Q: The target is a plasmid stabilization protein from Polaribacter: MKLKIIWTIKAENDLNSIFEKVKEMTLSENLAQNAVNEIFETSTNIHFTEQFQVDEFLGKPYRRIIVRNYKVIYISKNDKEILILHIFNTSQSPSKLLRE

The starting binder is a nanobody, numbered sequentially: QVKLEESGGGLVQAGGSLRLSCAASGRISDNYIMGWFRQTPGKERELVAAIFSGDDFTHYADSVKGRFTISRDNAKSTVYLQMNSLKPEDTAVYYCAARDGDTDKSYWGPGTQVTVSS

Structure prediction before any mutation:
Amino acid sequence: MKLKIIWTIKAENDLNSIFEKVKEMTLSENLAQNAVNEIFETSTNIHFTEQFQVDEFLGKPYRRIIVRNYKVIYISKNDKEILILHIFNTSQSPSKLLRE
Amino acid sequence: QVKLEESGGGLVQAGGSLRLSCAASGRISDNYIMGWFRQTPGKERELVAAIFSGDDFTHYADSVKGRFTISRDNAKSTVYLQMNSLKPEDTAVYYCAARDGDTDKSYWGPGTQVTVSS
Repeated sequence: MKLKIIWTIKAENDLNSIFEKVKEMTLSENLAQNAVNEIFETSTNIHFTEQFQVDEFLGKPYRRIIVRNYKVIYISKNDKEILILHIFNTSQSPSKLLRE
Repeated sequence: QVKLEESGGGLVQAGGSLRLSCAASGRISDNYIMGWFRQTPGKERELVAAIFSGDDFTHYADSVKGRFTISRDNAKSTVYLQMNSLKPEDTAVYYCAARDGDTDKSYWGPGTQVTVSS
């Protein structure tokens, strides 16, 4: 049985902000879309709560996914649902933005 | 460079209330998490409450839900923890902490002692 992935309004806004920032920095919608797609696809492929490491700052029960230079913070809402809370941009390095 | 400084700790009787404040000086990006952690001797530090930038999304440890409220002063980089219905089990050093989402750096205050007597 797959876990249901629920995106908070904050997390959706974080994705949109990442798209616009990558587009501005790279002058490429394609690179911006690739970054957001990778974050989205990785975040929707959570199959069990403990799949990714505990977040070093928040500690249990918060977990984080590292995708490129971003951290996706999530928590188990219950045994069937995952809540995506926040997406951090941990670096402004152009090389990370231009990958693929 | 960011510095965090807690205030408002002290001694209070069980059932009482305290309000902790955390003032930040220096520059944190608009994309951050701030929160309160607590630690008793010999135990791991635990998250008490966190507030996320943006829509002020908040989370609480189960042991404090309904009794503690985290809030933020939008005009200042100040975060509060209102602690009501205090129990002796809440006795700990309380730390303010912040994580800058643009640099992934974490900052910690020196801590303030909260002691709840029966």

A: All structures and shifts in binding here are predictions, not measurements.

Q: Would you keep the A97M mutant or drop it?

A: Drop it; predicted binding suffers. Ala97, in the binder's CDR3, rests against target Phe57. Methionine gives no reliable pose, perhaps because it needs more room. The starting design remains the reference.

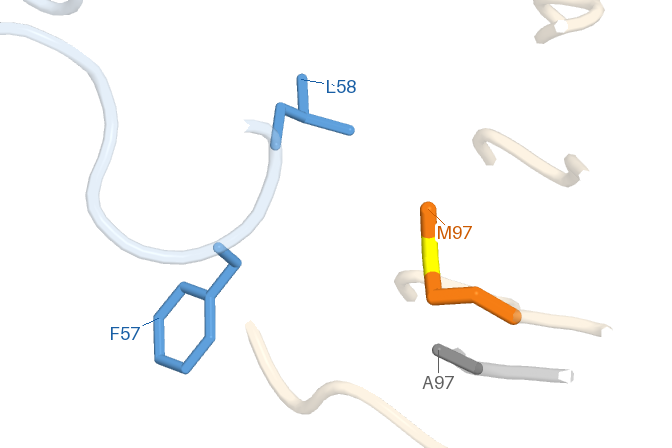
A97M near target Phe57 and Leu58, with the old side chain gray, the new orange and target residues blue. In every panel, a dashed line is a polar contact in that particular model; the text follows the consensus of the predictions, so the two can differ.

Q: Does G54L+R99Y reduce affinity?

A: No, predicted affinity increases, and this becomes the reference. In CDR3, Arg99 forms a salt bridge with target Asp55 and contacts target Phe57 and Phe88, but lies near the target's positive Lys71. Tyr99 keeps only the Phe57 contact and may relieve that repulsion. In CDR2, Gly54 grazes target Lys10, while Leu54 has no lasting contact.

The binder also shifts. Its Asn31 gains a hydrogen bond to the target's Asn89 backbone, its Phe52 reaches target Phe88, and its Asp55 pairs with target Lys10, though its His59 loses a hydrogen bond to target Tyr62. Neither change can take sole credit.

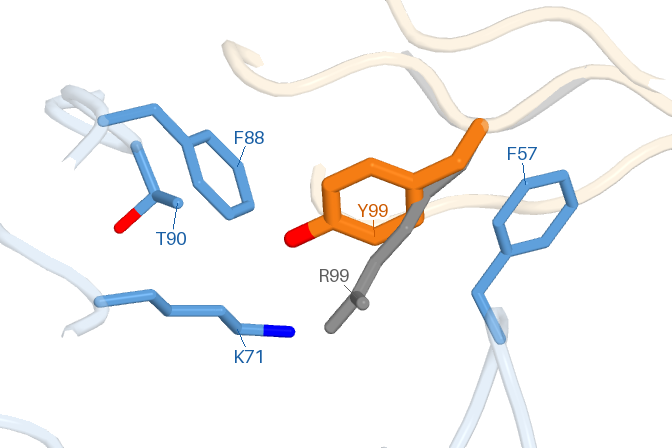
R99Y near target Phe57, Lys71 and Phe88, with the old binder laid onto the new pose.

Q: Does Y99I+T103L damage binding?

A: It does, severely, in the prediction. Binder Tyr99 lies against target Phe57, whereas Thr103, also in CDR3, has no stable partner. Losing the aromatic ring may be the cost, but the mutant cannot be placed confidently.

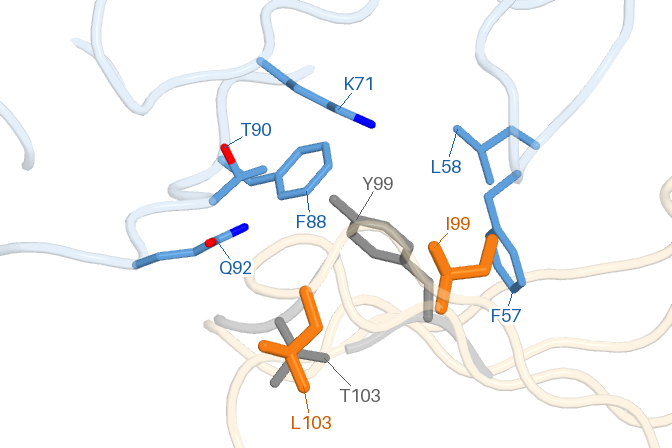
Y99I+T103L laid onto the reference pose, near target Phe57, Phe88 and Gln92.

Q: With F52L+S106F, is binding predicted to drop?

A: Yes, sharply. Phe52 in CDR2 sits against target His86 and Phe88, and Ser106 in CDR3 brushes target Phe57. One change removes a ring and the other adds bulk; without a dependable pose, either could be responsible.

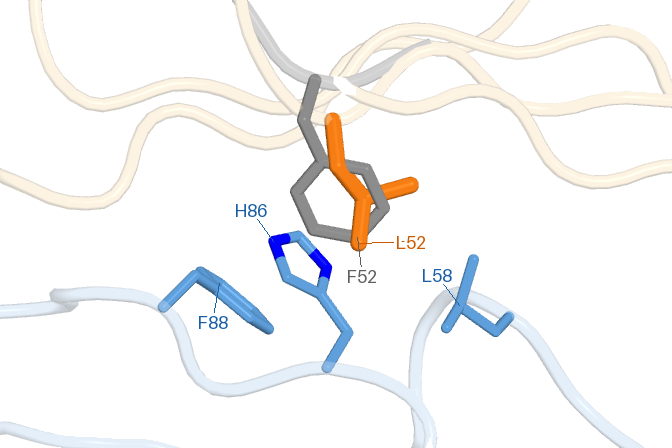
F52L laid onto the reference pose, near target His86 and Phe88.

Q: What does D55Y+G101A mean for binding?

A: Greatly reduced binding is predicted, with no clear pose. Tyrosine removes binder Asp55's salt bridge to target Lys10, which may outweigh relief from the target's nearby negative Asp14. Alanine also restricts the CDR3 backbone where Gly101 skims target Thr90 and Ser91.

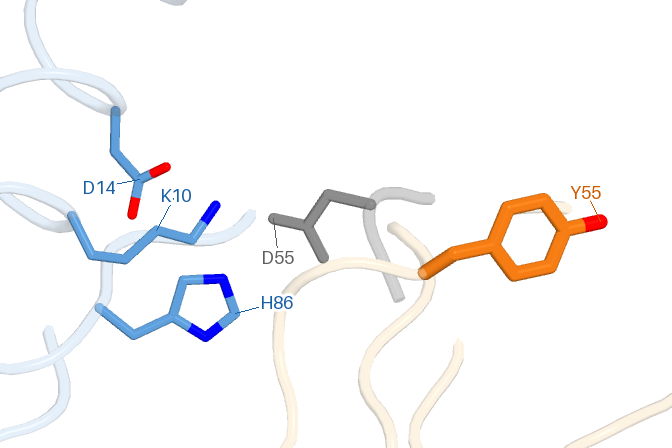
D55Y laid onto the reference pose, near target Lys10, Asp14 and His86.

Q: Does G101Y weaken or strengthen the association?

A: It strengthens the modelled association and is carried forward. Where glycine hardly reaches the target, Tyr101 lies against target Phe88 and Thr90, plausibly covering exposed surface. Binder Leu47 and His59 also gain contact with target Leu58, while binder Ile33 leaves target Phe88.

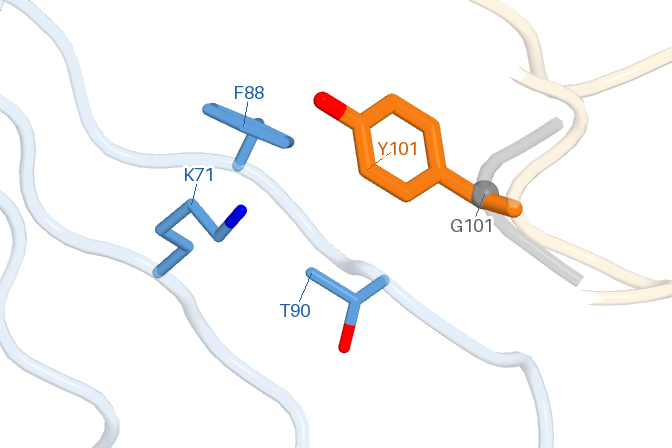
G101Y beside target Lys71, Phe88 and Thr90.

Q: Would you keep L54R+F57H?

A: No; predicted binding suffers badly. Binder Leu54 only grazes target Gln92, but the binder's Phe57, in CDR2, leans on target Lys10 and His86. Histidine is more polar, and arginine adds positive charge to a loop facing that lysine. Either might hurt, though the mutant's pose is uncertain.

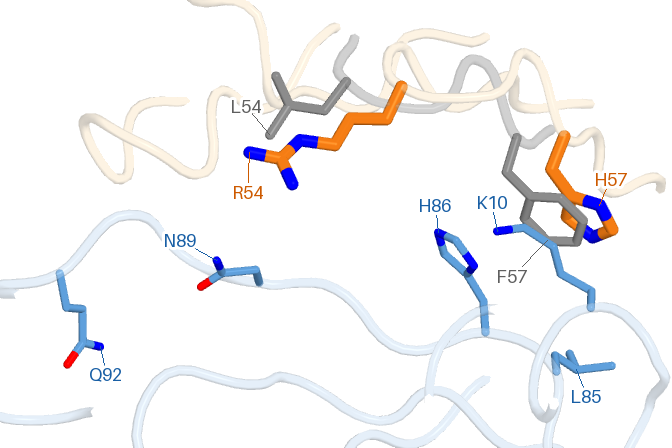
L54R+F57H with target Lys10, Leu85, His86 and Gln92.

Q: Does F52L+Y99D lower affinity?

A: Yes, computed affinity falls steeply. Binder Leu52 retains target His86 but loses Phe88. Binder Asp99 still meets target Phe57, but offers a charge where tyrosine offers a ring. Both plausibly suit this aromatic surface less well.

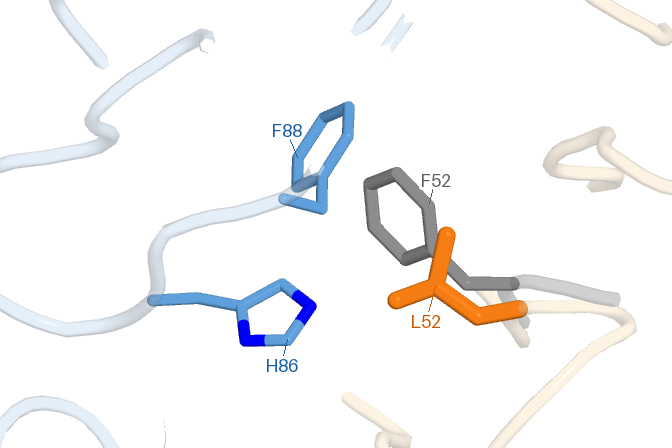
F52L beside target His86 and Phe88.

Q: Does I33E+Y101N harm binding?

A: It doesn't; predicted binding improves, making this the reference. In CDR1, Ile33 contacts target Phe57 and Leu58, while Glu33 contacts Phe57 and Phe88, despite lying near the target's negative Asp55. Binder Asn101 gives up target Phe88, keeps Thr90 and adds a backbone hydrogen bond with Ser91. Glu33 may take over covering Phe88, but the two contributions cannot be separated.

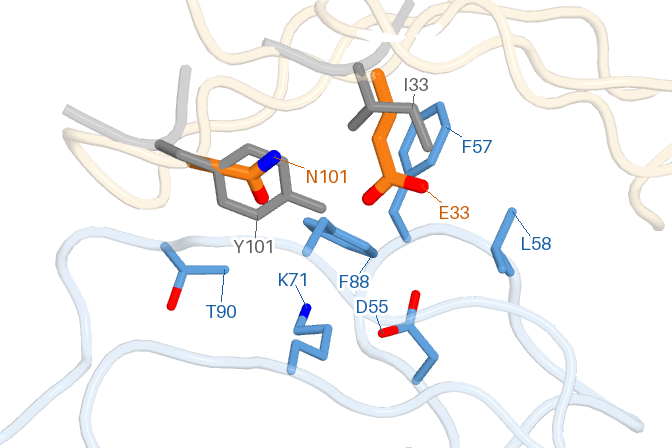
I33E+Y101N among target Asp55, Phe57, Phe88 and Thr90.

Q: Suppose N31L is introduced. Is binding expected to drop?

A: Yes, a large drop is predicted. Asn31 in CDR1 hydrogen-bonds to the target's Asn89 backbone; leucine's side chain cannot, and finds no steady partner. Binder Glu33 and Asn101 gain polar contacts with target Lys71, but binder Asp55 loses its hydrogen bond to target His86. The Asn31 amide probably helps position the binder.

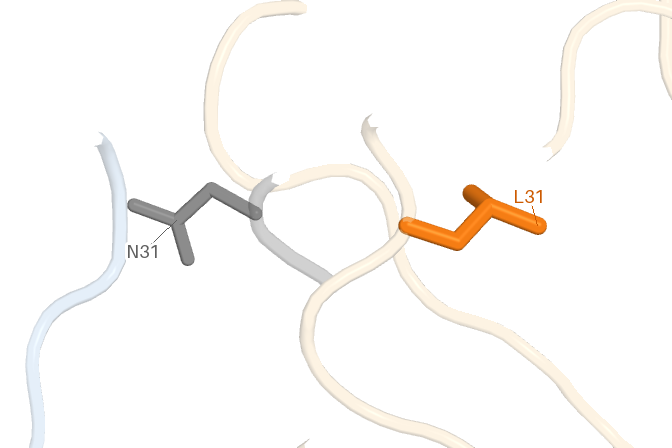
N31L, with the old binder laid onto the new pose.

Q: How would you summarise F57G?

A: Reduced predicted binding. The binder's Phe57 spans target Lys10, Leu85 and His86, and glycine holds none of them. The binder moves and finds other contacts, but loses its Asn31 hydrogen bond and Asp55 salt bridge, suggesting that the ring steadies the wider interface.

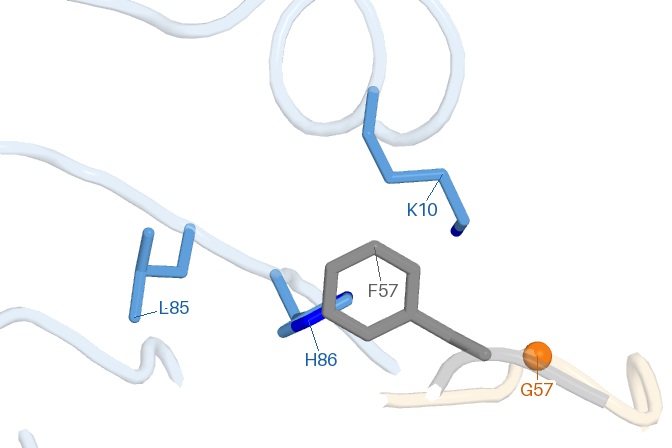
F57G beside target Lys10, Leu85 and His86.

Q: Does H59F weaken or strengthen binding?

A: It weakens it in the prediction. His59 in CDR2 touches target Leu58, Tyr62 and Leu85; phenylalanine keeps Leu58 and Tyr62 but loses Leu85. Fit seems to matter more here than added hydrophobicity.

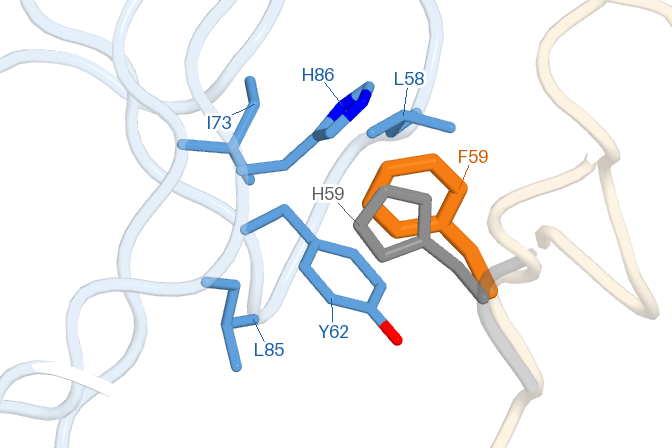
H59F near target Leu58, Tyr62 and Leu85.

Q: Keep or drop H59R+Y99I?

A: Drop it; predicted binding is far poorer, with no trustworthy pose. Arginine brings a long, charged side chain to His59's largely nonpolar site. In this reference, binder Tyr99 contacts target Glu56 and Phe57 and hydrogen-bonds to target Gln92, and isoleucine lacks both its ring and its hydroxyl. Either change could explain the loss.

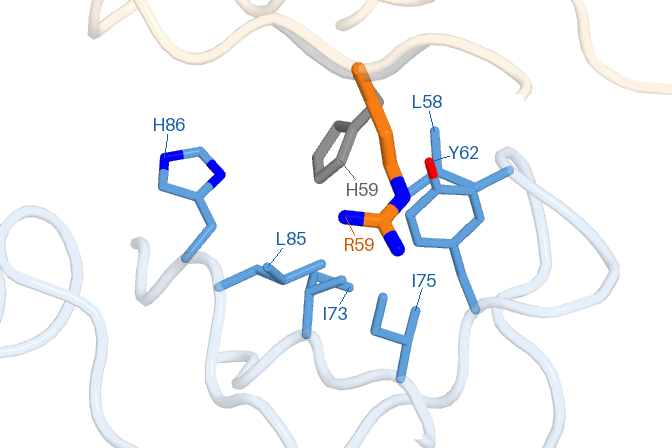
H59R laid onto the reference pose, near target Leu58, Tyr62 and Leu85.

Q: Does F52K+Y99V reduce affinity?

A: Yes, expected affinity decreases greatly. The binder loses the ring facing target His86 and Phe88 and the one facing target Phe57. Charged lysine and short valine are probably poor substitutes, though the new contacts are unresolved.

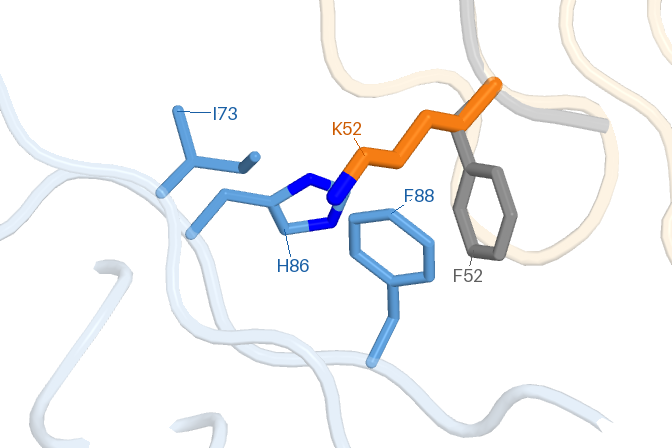
F52K laid onto the reference pose, near target Ile73, His86 and Phe88.

Q: Does F52G+D104N damage binding?

A: It does; modelled binding suffers. Binder Gly52 loses target His86 and Phe88, and Asn104 in CDR3 loses aspartate's hydrogen bond to target Gln92. The binder settles differently, its Asn31 switching from the target's Asn89 backbone to that of Thr90, which may cushion the loss.

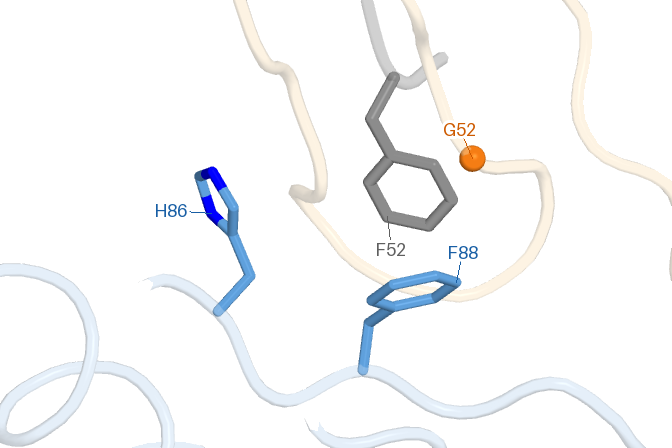
F52G beside target His86 and Phe88.

Q: With G35V+N101D, is binding predicted to fall?

A: Yes, steeply. Gly35 in CDR1 just reaches target Phe57, so valine may crowd it. Aspartate adds charge where binder Asn101 meets target Thr90 and Ser91. No convincing pose emerges to distinguish these explanations.

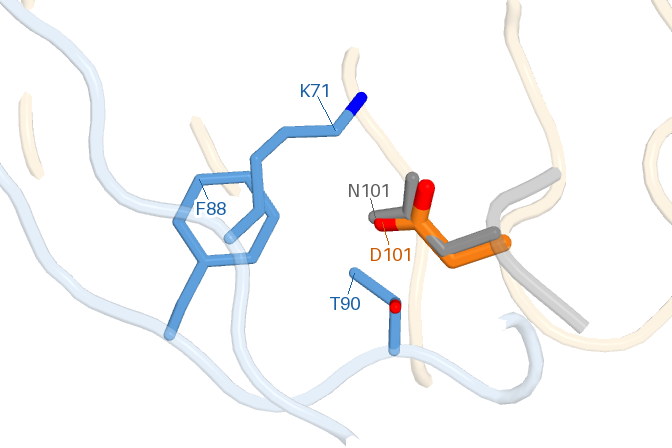
N101D laid onto the reference pose, near target Lys71, Phe88 and Thr90.

Q: Which design comes out best?

A: The one carrying I33E+G54L+R99Y+G101N: QVKLEESGGGLVQAGGSLRLSCAASGRISDNYEMGWFRQTPGKERELVAAIFSLDDFTHYADSVKGRFTISRDNAKSTVYLQMNSLKPEDTAVYYCAAYDNDTDKSYWGPGTQVTVSS

Its predicted binding is far better than the starting design's, with moderate confidence in the interface.

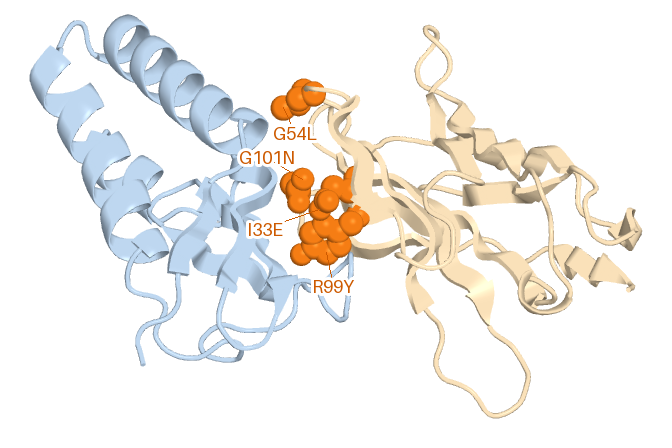
The final complex, with the target pale blue, the binder pale orange and changed side chains as orange spheres.

Q: What does this target want from a binder?

A: The predictions favor rings against its aromatic and nonpolar surface: binder Tyr99 on target Phe57, binder Phe52 on target His86 and Phe88, binder Phe57 across target Lys10, Leu85 and His86, and binder His59 by target Leu58 and Tyr62.

Around these, they favor polar partners: binder Asn31 for the target's Asn89 backbone, binder Asp55 for target Lys10, and binder Asn101 and Asp104 along target Thr90 to Gln92. Target Phe88 can also be covered by binder Tyr101, or by Glu33 alongside Asn101.

They disfavor leucine at binder position 31, glycine at 57, phenylalanine at 59 and methionine at 97. Removing the rings at 52 or 99 also looks costly, although that evidence comes entirely from paired changes.